Scientist: A helix-borne phenylalanine marks this site on ribosomal large subunit pseudouridine synthase B, from unclassified Caudoviricetes. The binder is an antibody Fv.

The target, possibly a single domain: METSIYTGLKFTTSEVNQNFKIKAHTTNKSGKNLNTLLGVSGLIKLVGVEFANKFIERAFNSGQDKHTSKLRSGVRVTFYSH

The starting design: VH: EVQLLESGPGLVKPSQTLSLTCTVSGGSISDSRLFWSWIRQHPGKGLEWIGYIRPSGSPNYNPSLKSRVAMSVDTSKNQFSLTLSSVTAADTAVYYCARGERKKRKLDIWGQGTLVTVSS VL: DIQMTQSPSSLSASVGDRVTIACRASQSIGNSLNWYQQKPGKAPKLLIYAASKLQSGVPSRFSGSGSGTDFTLTISSVRPEDFATYFCQQLYDGLFTFGQGTKVDIK

Structure prediction before any mutation:
Amino acid sequence: METSIYTGLKFTTSEVNQNFKIKAHTTNKSGKNLNTLLGVSGLIKLVGVEFANKFIERAFNSGQDKHTSKLRSGVRVTFYSH
Amino acid sequence: EVQLLESGPGLVKPSQTLSLTCTVSGGSISDSRLFWSWIRQHPGKGLEWIGYIRPSGSPNYNPSLKSRVAMSVDTSKNQFSLTLSSVTAADTAVYYCARGERKKRKLDIWGQGTLVTVSS
Amino acid sequence: DIQMTQSPSSLSASVGDRVTIACRASQSIGNSLNWYQQKPGKAPKLLIYAASKLQSGVPSRFSGSGSGTDFTLTISSVRPEDFATYFCQQLYDGLFTFGQGTKVDIK
Repeated sequence: METSIYTGLKFTTSEVNQNFKIKAHTTNKSGKNLNTLLGVSGLIKLVGVEFANKFIERAFNSGQDKHTSKLRSGVRVTFYSH
Repeated sequence: EVQLLESGPGLVKPSQTLSLTCTVSGGSISDSRLFWSWIRQHPGKGLEWIGYIRPSGSPNYNPSLKSRVAMSVDTSKNQFSLTLSSVTAADTAVYYCARGERKKRKLDIWGQGTLVTVSS
Repeated sequence: DIQMTQSPSSLSASVGDRVTIACRASQSIGNSLNWYQQKPGKAPKLLIYAASKLQSGVPSRFSGSGSGTDFTLTISSVRPEDFATYFCQQLYDGLFTFGQGTKVDIK
């Protein structure tokens, strides 16, 4: 069984999960910060495959332990390096 | 003990394609925490990075060589490969393969190198 | 594109000397810098990674320092087996660049 999301994604789910943890950062109507652990499928649903590919590619090429990217919508996603 | 060994023709004619294979022993090429690199050294000169490839087959190339370079991984043979098209005498060099660790960002294991001469 | 410049291009030293080699990056690379030793006819050997971390099996007389744009490799007391060429390498942002090398010769 393939472990990757096959439509346009350049990475397997396994290689991403072995290397990174991914969280989305949002605020509710009360102003409370919410941090949601994302799988690769959840990331794609939230940000689309084009952004997901760029985000994961940056993670693999970065020397950073973590990095937050901000979408035009205001949604923020962070990778954390294992 | 992990070891890397380059193989391929030592002599290539101008305008042809140079092809090299690196065989990995004592470890798995499929470990997603690693990447696999090619580096070359012209006679009497310094080191030039050619590119690397992740086990998934996703490469990253030196922009100066990108139009002529292709890399691939064969997980069933525990090998990764380099092709360089349209070679000239300027491509004469010792070619090294090397293992890289993503998180520690180091090339910690190198092959012994193989000389490729481009000559008529 | 990040360019790496080493200095000096060559130097002569006697056994027991302290040797320093500098590497400058054209822009900040944090600590994403490695040092390699190469002897004639041999592959490069990793000495230092992350600017200052000693690779397993490398003698403690080798040390690295610096961050950002300016980095130094130091051999505290040169031994006969240390006469070689030394390269720095940056790995910032997915593109790798080597310095041109520094040859350390016996005086």

How are its mutants judged?

Colleague: All structures and effects on binding come from a computer model, not from measurement. HC and LC mark heavy- and light-chain residues, numbered sequentially along each chain; unprefixed residues are the target's.

Scientist: What does HC R54->Y / HC R105->K do?

Colleague: These arginines rest against F60 and G63, respectively. The mutant comes out far behind the start in the prediction. The model cannot place it reliably, so contacts offer no explanation, and neither mutation can be blamed alone.

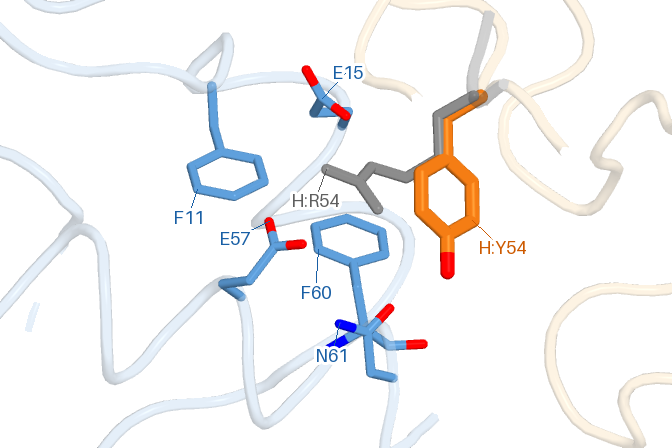
HC R54->Y overlaid on the earlier pose near F11, F60 and N61, with the old side chain gray, the new orange and target residues blue. The close-ups each come from a single predicted structure, whose polar contacts are dashed; some don't hold up in repeat predictions, and the text doesn't count them.

Scientist: And HC S32->A / HC S58->I / HC R102->N / HC R105->K?

Colleague: HC S32 touches E15 and hydrogen-bonds to Q18 and N19, while HC S58 lacks a steady partner. HC R102 bonds to N19 and S81 and leans on F20 and F60; HC R105 meets G63. The set is predicted to improve binding and becomes the running best. HC A32 and HC N102 still hold N19, HC I58 grazes E57, and HC K105 bonds to F60's backbone. HC K104 gains a salt bridge with D65, and HC L91 a backbone bond with G63. The loops may settle better, though no single mutation earns the credit here.

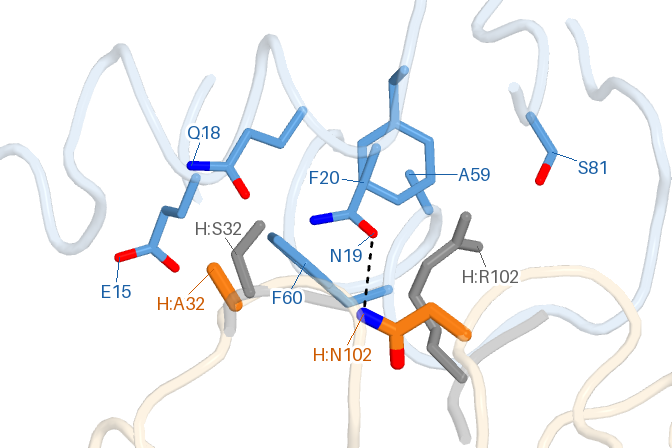
HC R102->N / HC S32->A beside E15, Q18, N19 and F60.

Scientist: What about LC L91->V?

Colleague: The leucine bonds to G63, backbone to backbone. Valine comes out ahead in the prediction and is carried forward. That bond persists, so the contacts leave the gain unexplained.

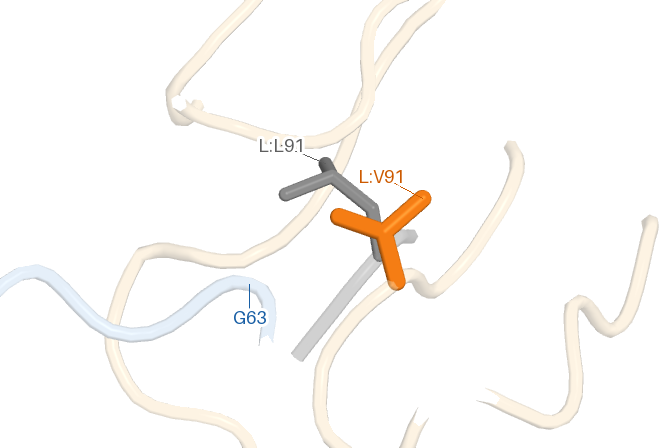
LC L91->V next to G63.

Scientist: How does HC R54->H / HC K105->P fare?

Colleague: HC R54 now lies against F11 and F60; HC K105 bonds to F60's backbone and touches N61 and S62. This mutant is much less likely to bind, by the model, and has no dependable placement. Proline cannot donate lysine's hydrogen bond and may distort the loop, but histidine could contribute too.

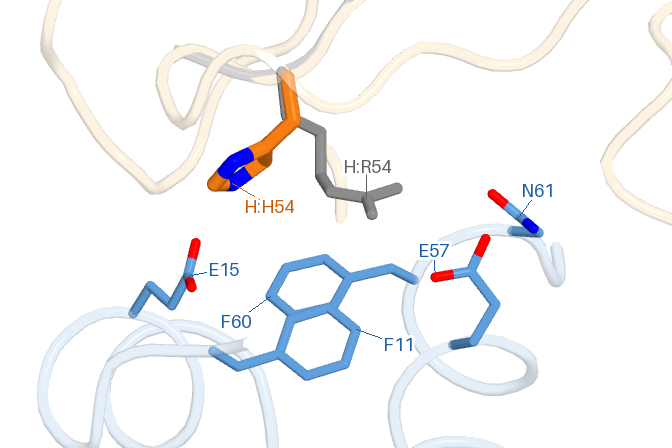
HC R54->H superimposed on the earlier pose near F11 and F60.

Scientist: And the reversal HC N102->R?

Colleague: The asparagine hydrogen-bonds to N19. Restoring arginine is predicted to impair binding severely. It recovers S81, F20 and F60, yet LC V91 loses its G63 bond and HC K105 leaves S62. Its bulk probably pushes neighbouring loops off the target.

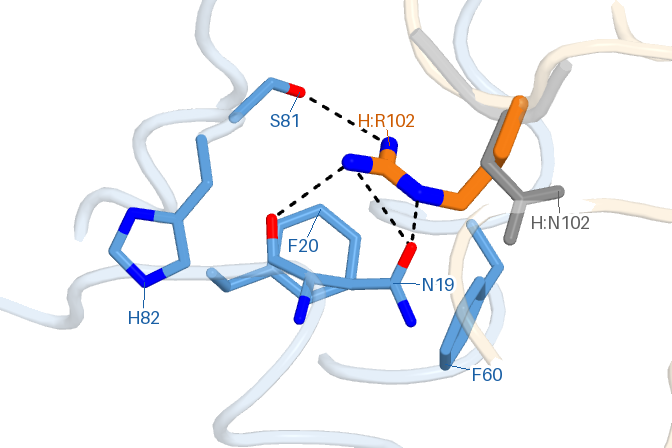
HC N102->R among N19, F20, F60 and S81.

Scientist: What happens with HC R54->I / LC Y92->N?

Colleague: HC R54 covers F11 and F60; LC Y92 touches Q64 and shares a backbone bond with G63. The pair falls behind in the prediction. LC N92 adds a hydrogen bond to Q64, but HC I54 reaches only F11. Losing F60 may outweigh the additions.

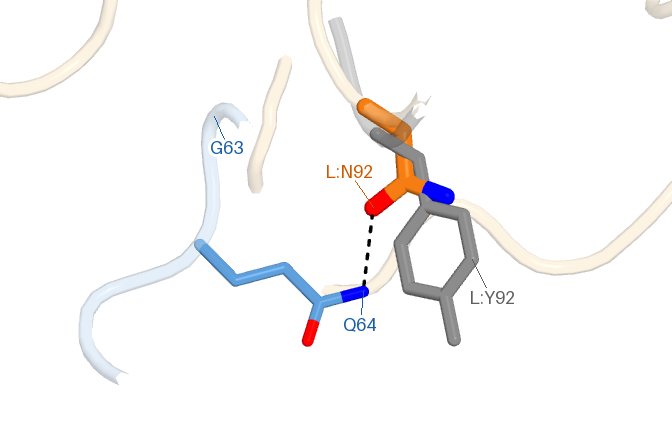
LC Y92->N beside G63 and Q64.

Scientist: And HC A32->D / HC N102->H?

Colleague: Both original residues bond to N19, the alanine through its backbone while touching E15. Binding is less likely, by the model. HC D32 keeps those contacts, whereas HC H102 rests on N19 and F60 without the hydrogen bond. That loss, or placing an acid beside E15, could be responsible.

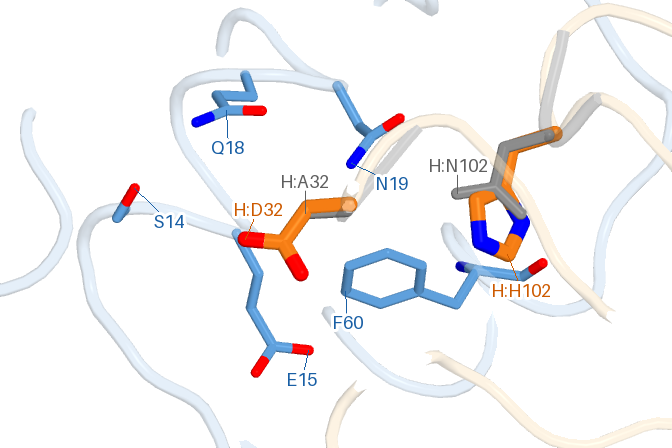
HC A32->D / HC N102->H near E15, N19 and F60.

Scientist: What of HC R54->Y / HC K104->Y?

Colleague: The arginine contacts F11 and F60; the lysine pairs with D65 and bonds to G63's backbone. This mutant comes out ahead in the prediction, becoming the running best. HC Y54 retains both phenylalanines and hydrogen-bonds to N61 and F60's backbone. HC Y104 lies against D65 and bonds to it, and HC N60 replaces HC Y52 as a partner of N61. A hydroxyl-tipped ring plausibly suits this aromatic patch with its polar edge. Yet HC Y54 also appears in the first mutant, so context seems to matter.

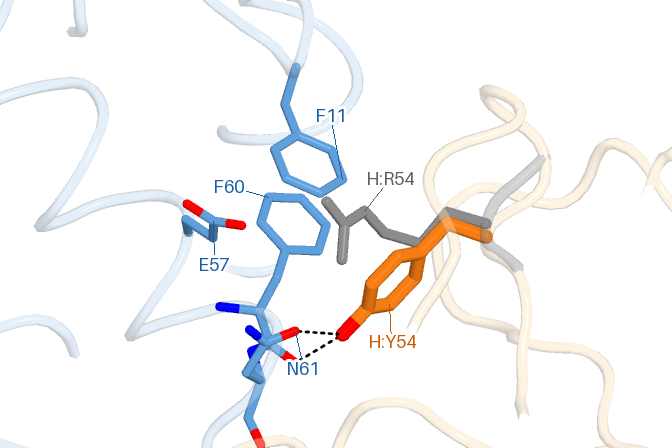
HC R54->Y with F11, F60 and N61.

Scientist: How about HC Y54->D / LC G94->A?

Colleague: The tyrosine holds F11, F60 and N61, and the glycine bonds to N61's backbone. The pair is predicted to impair binding greatly, and no trustworthy pose emerges. A carboxylate probably suits the phenylalanines poorly, although alanine's part is unresolved.

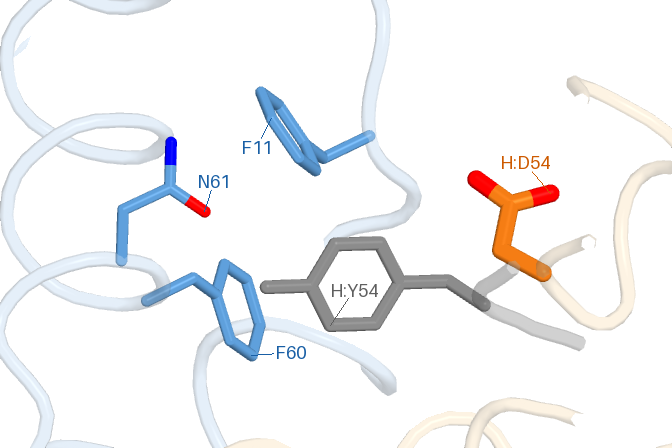
HC Y54->D near F11, F60 and N61.

Scientist: And LC V91->I / LC G94->E?

Colleague: These positions make backbone bonds with G63 and N61, respectively. The prediction puts the mutant behind. LC I91 keeps its bond and presses on G63; LC E94 touches N61 but loses its bond. HC N60 and HC Y104 lose theirs too, suggesting that larger side chains crowd this stretch.

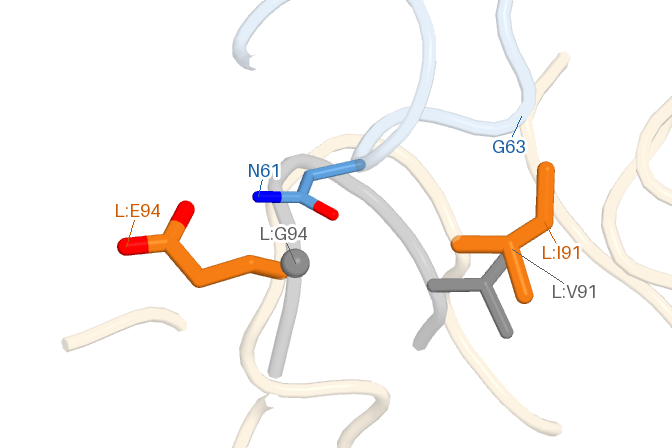
LC V91->I / LC G94->E beside N61 and G63.

Scientist: What does HC Y54->I / HC I58->V / HC N60->S / LC V91->L do?

Colleague: Beforehand, HC Y54 engages F11, F60 and N61, HC I58 touches K10 and F11, HC N60 bonds to N61, and LC V91 to G63. By the model, the mutant is far less likely to bind. The hydrophobic contacts survive, but HC I54 and HC S60 make no hydrogen bonds to the target, and HC Y104 leaves D65. Packing alone seems insufficient, and restoring LC L91 undoes an earlier gain.

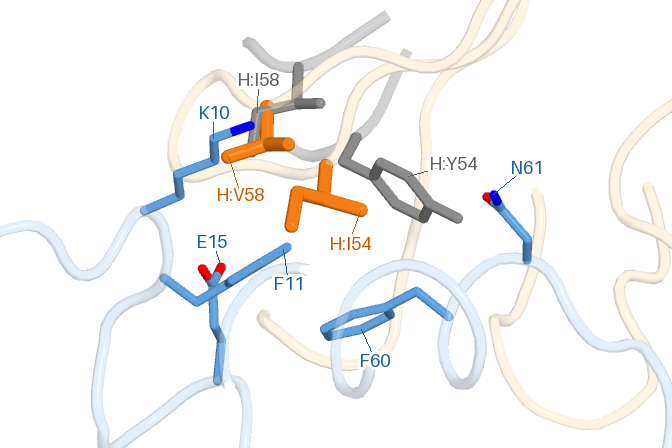
HC Y54->I / HC I58->V near K10, F11, F60 and N61.

Scientist: And LC D93->S?

Colleague: The aspartate only brushes N61. Predicted binding is essentially unchanged, so the running best stays. Serine is equally peripheral, which may explain the indifference.

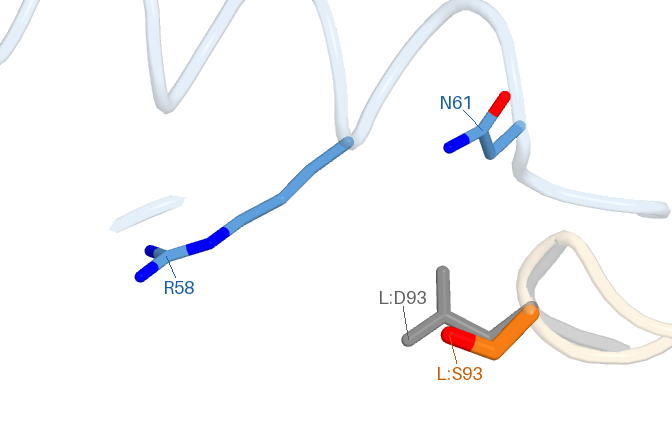
LC D93->S near R58 and N61.

Scientist: What about HC N60->S / HC K103->H / LC S32->G / LC G94->V?

Colleague: HC N60 and LC G94 bond to N61, and LC S32 to G63. HC K103 lies along S81 and H82, bonding to the latter's backbone. The combination is predicted to impair binding. HC H103 trades that bond for one to D65, and LC V94 still holds N61. However, HC S60 scarcely reaches N61, LC G32 loses steady contact, and LC Y92 loses its G63 bond. A looser hold on this segment is a plausible cause.

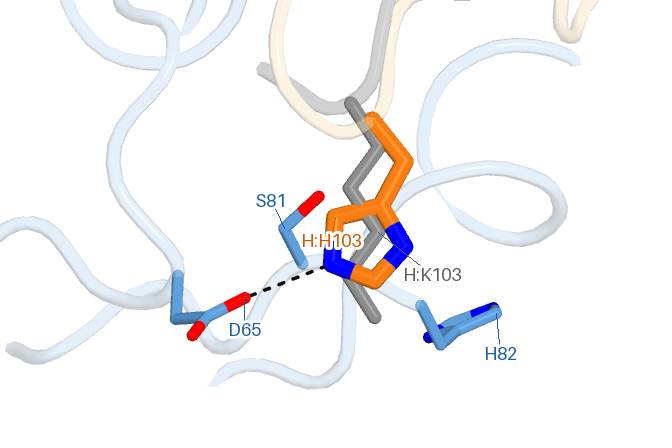
HC K103->H among D65, S81 and H82.

Scientist: And HC R33->Q / HC K103->L?

Colleague: The arginine skims Q18 and N19, while the lysine holds S81 and H82. This pair lands far behind in the prediction. HC Q33 gains a bond to Q18's backbone, but HC L103 touches only D65. Releasing the target's tail may be the greater cost.

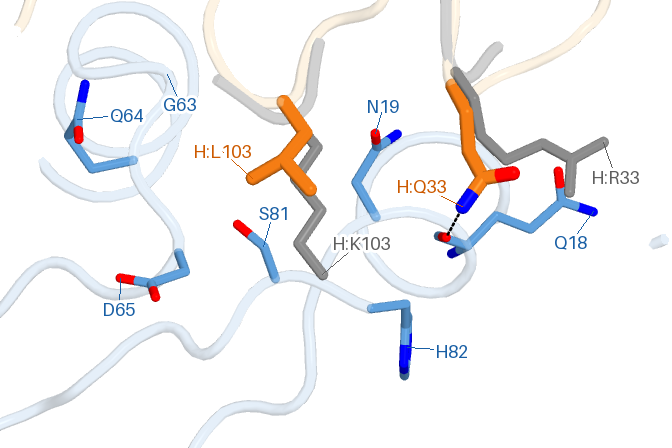
HC R33->Q / HC K103->L with Q18, D65, S81 and H82.

Scientist: How does HC A32->S / HC P55->Y / HC Y104->K / HC K105->R fare?

Colleague: HC A32 meets E15 and N19, HC P55 has no stable contact, HC Y104 holds D65, and HC K105 spans F60 to G63. The model makes binding much less likely. HC S32 adds bonds to Q18 and N19, HC Y55 grazes E15, and HC K104 forms a salt bridge with D65. Meanwhile HC R105 misses S62, HC N60 loses its N61 bond, and HC K103 no longer nestles against S81 and H82. Those losses apparently outweigh the new polar contacts.

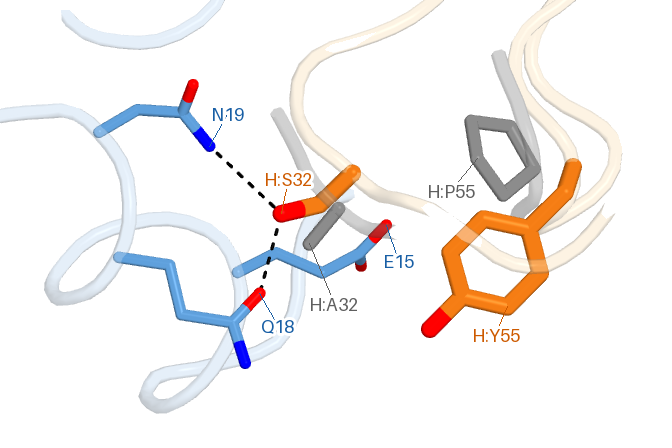
HC A32->S / HC P55->Y near E15, Q18 and N19.

Scientist: Which design is best overall?

Colleague: The one carrying HC S32->A / HC R54->Y / HC S58->I / HC R102->N / HC K104->Y / HC R105->K / LC L91->V. It comes out far ahead of the start in the prediction, with a confidently modelled interface.

Its sequence: VH: EVQLLESGPGLVKPSQTLSLTCTVSGGSISDARLFWSWIRQHPGKGLEWIGYIYPSGIPNYNPSLKSRVAMSVDTSKNQFSLTLSSVTAADTAVYYCARGENKYKKLDIWGQGTLVTVSS VL: DIQMTQSPSSLSASVGDRVTIACRASQSIGNSLNWYQQKPGKAPKLLIYAASKLQSGVPSRFSGSGSGTDFTLTISSVRPEDFATYFCQQVYDGLFTFGQGTKVDIK

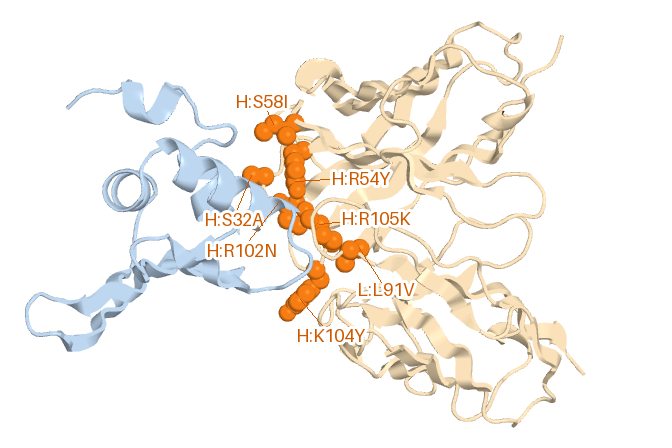
The final complex, with the target pale blue, the binder pale orange and side chains differing from the start as orange spheres.

Scientist: So what does this target want from a binder?

Colleague: The predictions favor a close grip on F60 through G63. That means tyrosine at HC 54 for packing and hydrogen bonding, asparagine at HC 60, lysine at HC 105, serine at LC 32, and backbone bonds from LC V91, LC Y92 and LC G94. Around this core, they favor hydrophobic HC I58 against K10 and F11, compact HC A32 and HC N102 at N19, HC K103 on the tail, and HC Y104 at D65. Only the preferences for HC N102 and LC V91 rest on single mutations; the others are inferred from combinations. The predictions argue against arginine at HC 102, extra bulk at LC 91 and probably LC 94, and gaining outlying contacts at the expense of N61 and G63.